Mutations in a minibinder designed against non-histone chromosomal protein 6

The binder covered a mostly helical surface of fungal non-histone chromosomal protein 6, where aromatic and aliphatic side chains lay among exposed glycines and polar or basic residues. All structures and changes in binding described here were predicted by computation, and none was observed experimentally.

Target sequence: MPKAAKGKSGKVEKRRGKKDPNAPKRGLSAYMFFANEQRENVREENPGVSFGQVGKILGERWKALSDKQRAPYEAKAAADKKRYEDEKQAYNAQADGDEEESS

Starting design, a 71-residue minibinder: SEEEEEEFYELRIEYYDYYIDEGAESPEMLDELESDLYELMREVAGSPRLRRKVRALIRRVKAAKRRRANQ

Computed backbone of the complex, before any changes:
Amino acid sequence: MPKAAKGKSGKVEKRRGKKDPNAPKRGLSAYMFFANEQRENVREENPGVSFGQVGKILGERWKALSDKQRAPYEAKAAADKKRYEDEKQAYNAQADGDEEESS
Amino acid sequence: SEEEEEEFYELRIEYYDYYIDEGAESPEMLDELESDLYELMREVAGSPRLRRKVRALIRRVKAAKRRRANQ
């Protein structure tokens, strides 16, 4: 009785190629705030380096920071996480409000 | 230590993850990214967790390249 050919899961249709423009954007980590701010500096100091090498240099610089130097980025990440949580809650509340439409 | 190395690689993975979503759309950038990711795959070969993350990034880059080829 073999059968049961379970080869499903190929049905990942939630790949809709386009993002919902109203969906909240995830919060960035402290590292990503640092990387976004320093990426241009790394490119100016290292003209011609590849995309991946820029990322490697940024990671090395992040790890070399002191706790004091990281603190502002951690504060930005905490604020962005709160922003994301607030937006996600508001986004989900719209769905709840729509469900409560009177009949 | 191993925790420090794992953190270091996770930072690179996070950087790639962000940039794939936000802007690596030219064919030349996608080729460069794929090459960099295969090199990273070799660097993390001793960590099944990191390998899984890098493989997922490679799949996203290949899907983006295929999407562009279809136009």

The binder's first helix ran across the target from Lys63 to Arg39, while its second helix met target Ser50, Phe51 and Gly52. All mutations were in the binder. Each variant was built on and compared with the current lead, initially the starting design.

The first variant was p.Phe8Ser + p.Tyr15Phe + p.Leu33Ile. Phe8 had rested on target Gly59, Glu60 and Lys63, Tyr15 on target Phe51, Gly55 and Leu58, and Leu33 on target Phe51. The modelled interface was more stable, and this variant became the current lead. Ser8 hydrogen-bonded to target Lys63, Ile33 stayed on Phe51, and Phe15 extended its contacts to target Met32 and Ala35. Binder Tyr19 also gained a hydrogen bond to target Asn36. Removing the hydroxyl at position 15 may have suited these nonpolar surroundings, although no mutation could be credited individually.

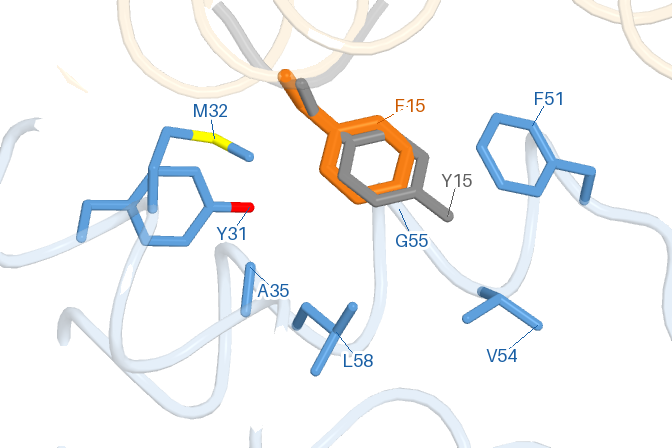
The p.Tyr15Phe site with target Met32, Ala35, Phe51, Gly55 and Leu58, showing the old side chain in gray, the new one in orange and target residues in blue. Dashes in these pictures mark polar contacts in a single prediction; the text goes by what most predictions agree on, which may be fewer bonds.

In p.Glu4Asp + p.Ser26Asn, Glu4 had made a backbone hydrogen bond with target Lys63, whereas Ser26, in a loop, had no lasting contact. The variant was predicted to bind better and was carried forward. Asp4 kept that bond and added a salt bridge to Lys63, while Asn26 remained clear of the target. Binder Tyr18 gained a hydrogen bond to target Asn36, and Phe15 lost touch with target Ala35. The shorter acid plausibly placed its charge better, but it was not tested alone.

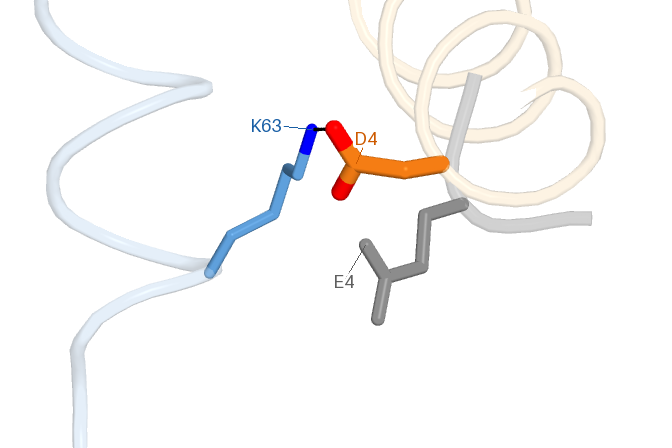
The p.Glu4Asp site with target Lys63.

The p.Tyr16Phe + p.Lys65Met variant changed a ring lying on target Phe51 and Gly52 and a third-helix residue outside the interface. Predicted engagement of the target intensified, and both mutations were kept. Phe16 had the same partners as the tyrosine, and Met65 made no stable contact. Binder Phe15 regained target Ala35, Tyr19 hydrogen-bonded to target Arg39 and Asp36 to target Ser50, while Tyr18 lost its bond to target Asn36. A less polar ring may have suited the patch, though either mutation could have been responsible.

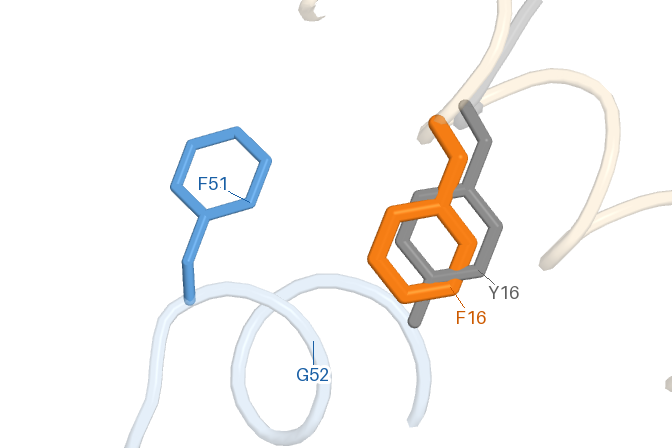
The p.Tyr16Phe site with target Phe51 and Gly52.

Next came p.Arg12Trp + p.Tyr19Asn. Arg12 had lain against target Lys56 despite their like charges, and Tyr19 had hydrogen-bonded to target Asn36 and Arg39 while contacting Arg39 and Phe51. Computed recognition was poorer than in the current lead, which was retained. Trp12 covered target Gly52, Gly55 and Lys56 and bonded to the Gly52 backbone. Asn19 kept the Arg39 bond and Phe51 contact but lost the Asn36 bond and the packing on Arg39, and Phe15 left target Ala35. Losing the ring at position 19 may have outweighed the added contacts, unless tryptophan was itself unfavorable.

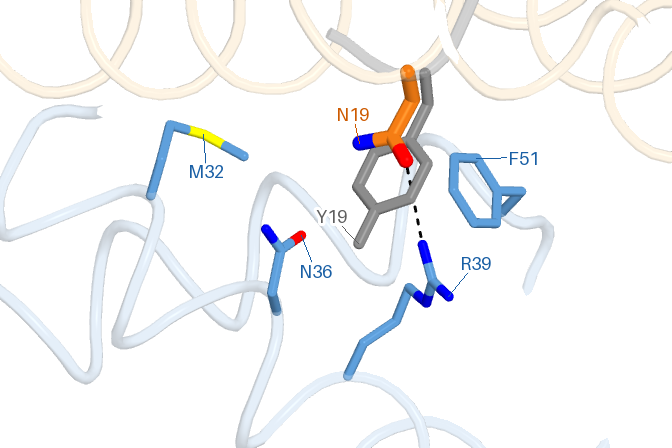
The p.Tyr19Asn site with target Asn36, Arg39 and Phe51.

The mutation p.Phe15Val replaced a ring surrounded by target Ala35, Arg39, Phe51, Gly55 and Leu58. The predicted interface was much less stable, and the mutation was discarded. Val15 reached only target Tyr31 and Phe51. Binder Tyr19 also lost its bond to target Arg39, and Met29 its contact with Phe51. The short, branched side chain probably left this hydrophobic hollow underfilled.

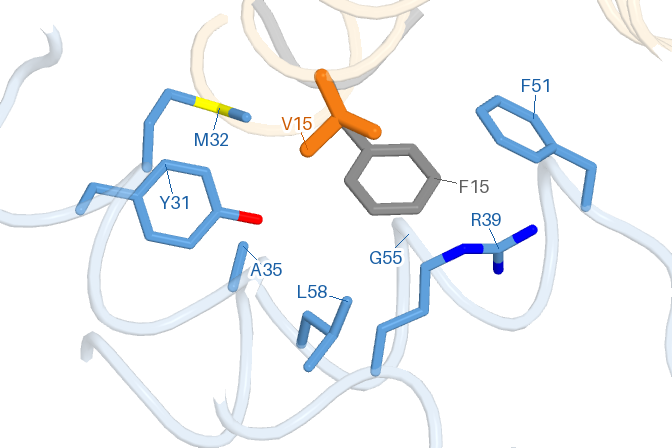
The p.Phe15Val site with target Tyr31, Ala35, Arg39, Phe51, Gly55 and Leu58.

With p.Arg12Thr, the arginine beside target Lys56 was changed alone. The variant was expected to bind worse and was not kept. Thr12 only grazed target Gly55 and Lys56, and Tyr19 lost its bond to target Arg39, although binder Glu43 formed a salt bridge with Lys56. Packing by the long arginine side chain was apparently worth more than relief from charge repulsion.

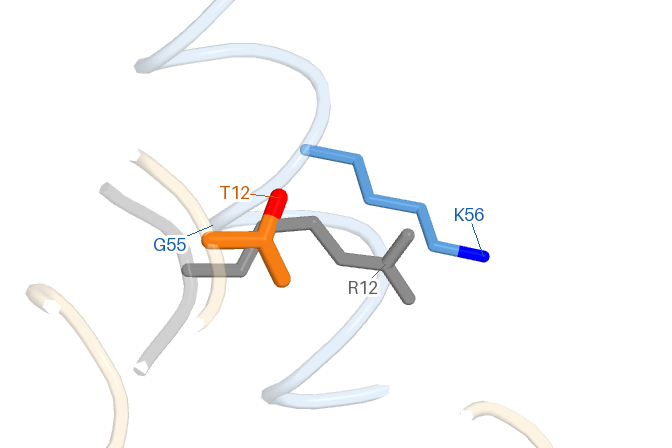
The p.Arg12Thr site with target Gly55 and Lys56.

The p.Asp36Ser mutation altered a second-helix residue that lay on target Gly52 and hydrogen-bonded to its backbone and to target Ser50. Engagement strengthened in the model, making this the current lead. Ser36 kept only the Gly52 backbone bond. Binder Tyr18 recovered its bond to target Asn36, while bonds from Tyr19 to target Arg39 and from Glu32 to the target Phe51 backbone disappeared. The contacts did not readily explain the gain, though a small neutral side chain may be cheaper to bury than a carboxylate.

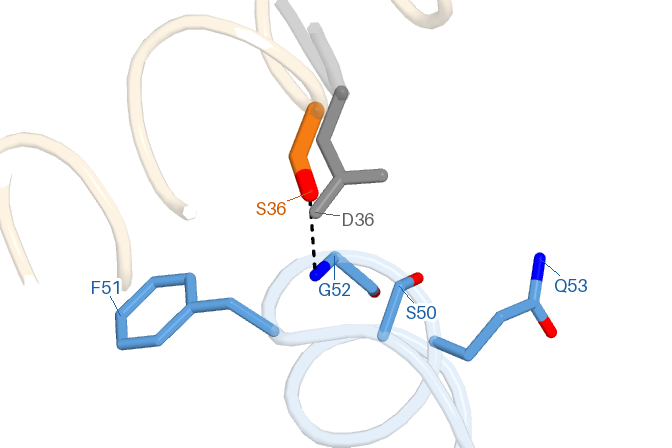
The p.Asp36Ser site with target Ser50, Phe51, Gly52 and Gln53.

In p.Tyr19Pro, the original ring had rested on target Arg39 and Phe51 and bonded to target Asn36. Predicted recognition was far poorer than in the current lead, which stood. Pro19 touched only Phe51, Phe15 lost target Ala35, and Tyr18 lost its Asn36 bond. New salt bridges from binder Glu22 to target Arg39 and binder Glu32 to target Arg43 did not compensate. Proline removed the ring and, lacking a backbone amide hydrogen, probably disturbed the helix.

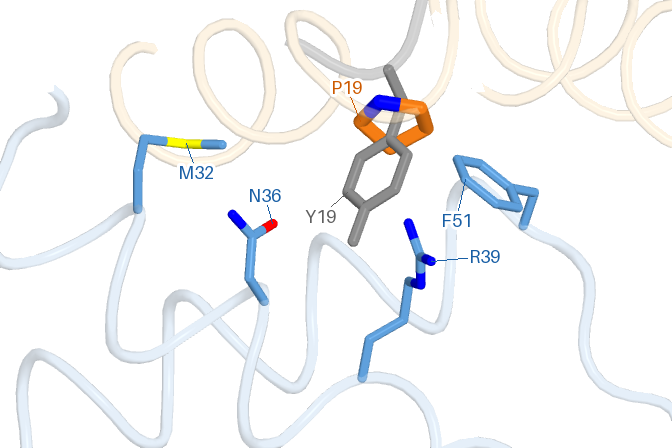
The p.Tyr19Pro site with target Asn36, Arg39 and Phe51.

The p.Pro27Ala mutation fell at the start of the second helix, where proline had no lasting target contact. The modelled interface was about as stable as before, so the lead was unchanged. Ala27 likewise stayed clear of the target, which probably explained the tolerance.

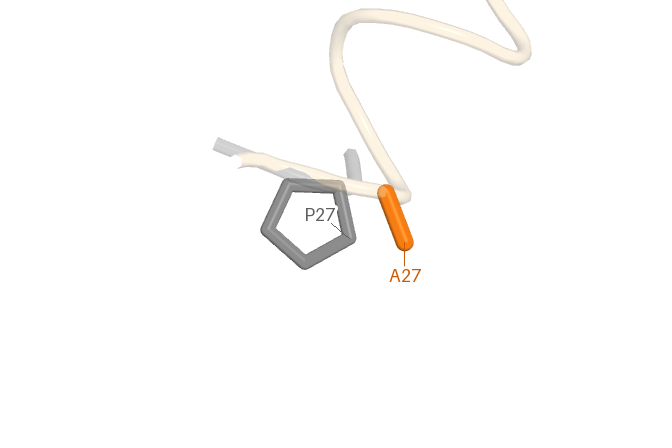
The p.Pro27Ala site, with no target residue near enough to be drawn.

The p.Glu34Leu variant changed another second-helix residue outside the interface. It was predicted to bind about equally and was not adopted. Leu34 found no partner on the target, so its added hydrophobicity presumably had little to offer.

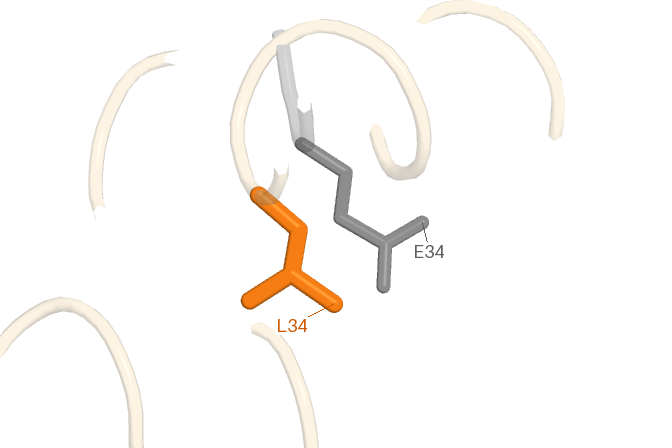
The p.Glu34Leu site, with no target residue within drawing range.

In p.Glu14Tyr + p.Phe16Tyr, Glu14 had hydrogen-bonded to target Ser29 and leaned on target Met32, and Phe16 had covered target Phe51 and Gly52. Computed engagement waned sharply, and the pair was dropped. Tyr14 kept Met32 but lost the Ser29 bond, and Tyr16 kept only Phe51. Tyrosine had been accommodated at position 16 in earlier leads, which pointed toward position 14 without isolating it.

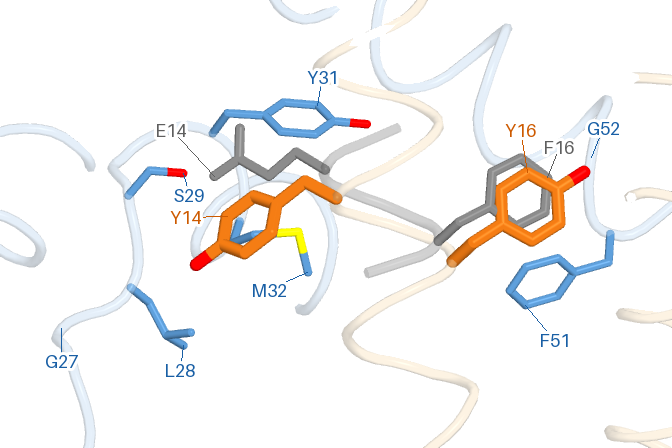
The p.Glu14Tyr and p.Phe16Tyr sites with target Ser29, Met32, Phe51 and Gly52.

The p.Glu10Asp + p.Met41Glu + p.Arg60Lys variant changed one residue in each helix, none in steady contact with the target. Predicted recognition roughly equalled that of the current lead, which remained in place. The replacements also stayed outside the interface, consistent with the lack of effect.

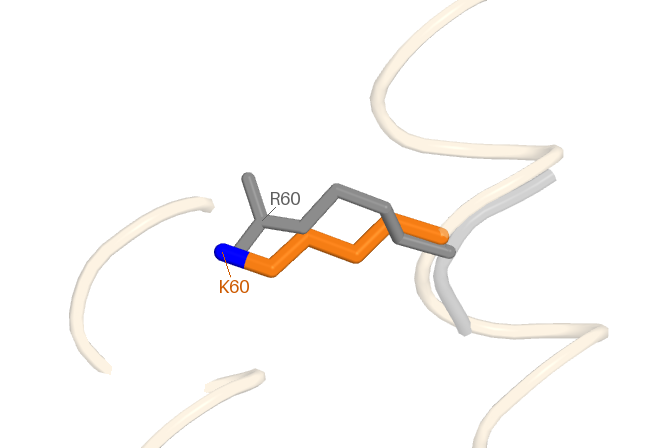
The p.Arg60Lys site, with no target residue close enough to appear.

In p.Asp4Gln + p.Ser8Glu + p.Tyr19Asp, Asp4 and Ser8 had both bonded to target Lys63, and Tyr19 had contacted target Asn36, Arg39 and Phe51. The computed interface was less stable, and the variant was set aside. Gln4 kept the backbone bond but lost the salt bridge, while Glu8 lost Lys63 and sat near the like-charged target Glu60. Asp19 stayed on Phe51 and formed a salt bridge with Arg39, but neither it nor Tyr18 bonded to Asn36. Poorer charge matching around Lys63 and loss of the ring could each have contributed.

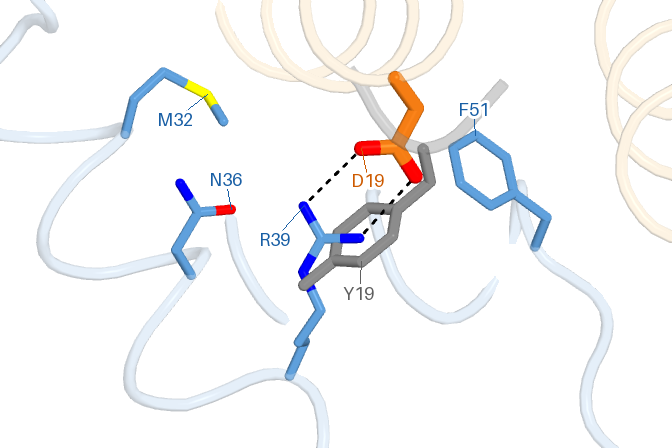
The p.Tyr19Asp site with target Asn36, Arg39 and Phe51.

The p.Leu11Lys + p.Glu14Asn variant replaced the leucine lying against target Tyr31, Gly59, Trp62 and Lys63 and the glutamate contacting target Ser29 and Met32. It was expected to bind far worse and was not retained. Lys11 touched only Tyr31 and Trp62, while Asn14 lost Ser29 and merely brushed Met32. Binder Asp4 and Ser8 also lost their hydrogen bonds to Lys63. A positive charge on an aromatic patch beside a lysine was a plausible cause, as was the missing Ser29 bond.

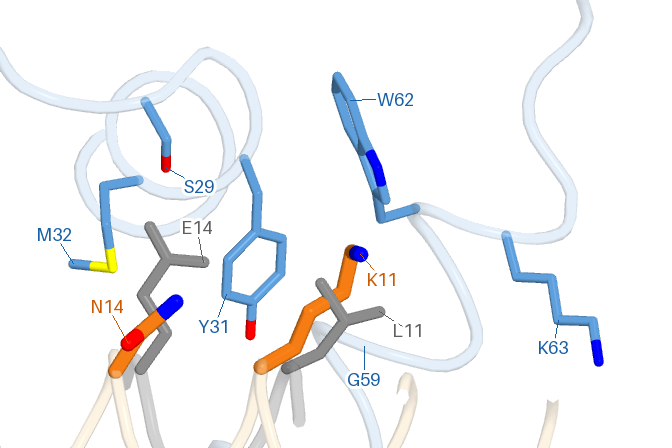
The p.Leu11Lys and p.Glu14Asn sites with target Ser29, Tyr31, Met32, Trp62 and Lys63.

The p.Phe15Met mutation again changed the ring enclosed by target Ala35, Arg39, Phe51, Gly55 and Leu58. Predicted engagement fell steeply, and phenylalanine was kept. Met15 contacted only Phe51 and Gly55, and Tyr18 lost its bond to target Asn36. Together with the valine result, this suggested that the hollow needed a broad ring as well as hydrophobicity.

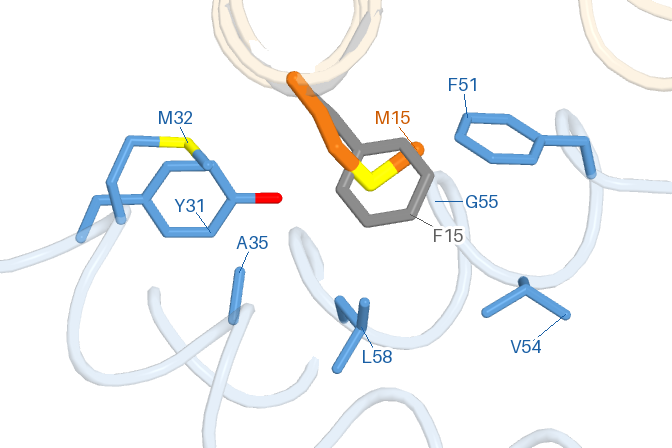
The p.Phe15Met site with target Ala35, Phe51, Gly55 and Leu58.

In p.Leu11Tyr + p.Phe15Met + p.Tyr19Phe, the original residues had occupied the patch around target Trp62, the hollow beside Leu58 and the edge at Asn36 and Arg39, respectively. Modelled recognition was much poorer than in the current lead, which was retained. Tyr11 hydrogen-bonded to Trp62 but lost target Gly59, Met15 again reached only target Phe51 and Gly55, and Phe19 kept its packing without the Asn36 bond. Since p.Phe15Met alone had caused a large predicted loss, little could be inferred about the other mutations.

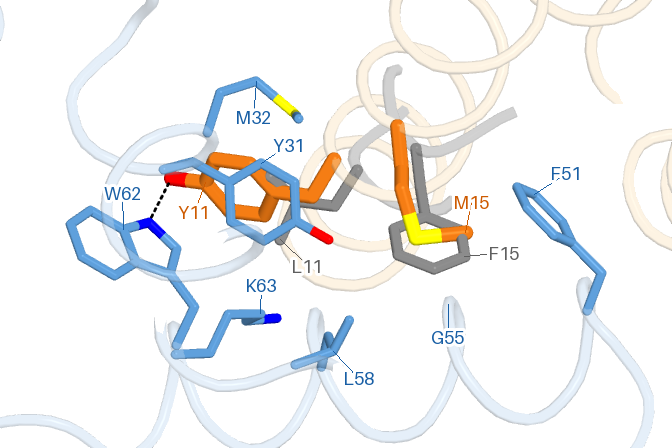
The p.Phe15Met and p.Leu11Tyr sites with target Tyr31, Phe51, Gly55, Trp62 and Lys63.

The p.Glu7Val + p.Tyr19Phe variant changed a glutamate lying on target Lys63 and the tyrosine contacting target Asn36, Arg39 and Phe51. The predicted interface was about as stable as before, leaving the lead in place. Val7 still touched Lys63, and Ser8 gained a hydrogen bond to target Glu60. Phe19 lost the Asn36 bond but remained on Arg39 and Phe51, suggesting that the ring mattered more than its hydroxyl.

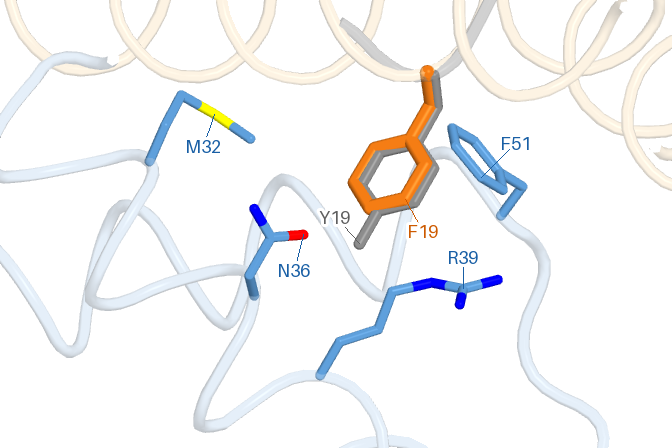
The p.Tyr19Phe site with target Asn36, Arg39 and Phe51.

The best design overall carried p.Glu4Asp + p.Phe8Ser + p.Tyr15Phe + p.Tyr16Phe + p.Ser26Asn + p.Leu33Ile + p.Asp36Ser + p.Lys65Met. It was predicted to bind far better than the starting design, and its interface was modelled with confidence.

Final design: SEEDEEESYELRIEFFDYYIDEGAENPEMLDEIESSLYELMREVAGSPRLRRKVRALIRRVKAAMRRRANQ

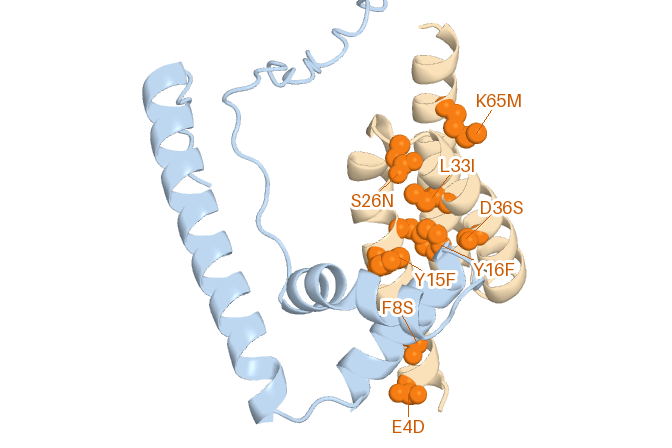
The final complex, with the target in pale blue, the binder in pale orange and side chains that differ from the starting design as orange spheres.

The predictions favored an interface carried mainly by the binder's first helix and centered on target Phe51. The clearest preference was for phenylalanine at binder position 15, spanning target Ala35 to Leu58. An aromatic ring at 19 appeared to suit target Arg39 and Phe51, and the long Arg12 was preferred beside target Lys56. On the second helix, a small neutral Ser36 was favored against target Gly52. Evidence from combined mutations also supported nonpolar Leu11 against target Tyr31 and Trp62, Phe16 and Ile33 against Phe51, Glu14 as a hydrogen-bond partner for target Ser29, and Asp4 and Ser8 as polar partners for target Lys63.

The predictions argued against valine or methionine at 15, proline at 19 and threonine at 12. Less certainly, they disfavored short polar residues at 19, lysine at 11, replacement of Glu14, and an acid at 8 near target Glu60. Mutations confined to positions outside the interface made little predicted difference, and new salt bridges did not make up for lost packing at its center.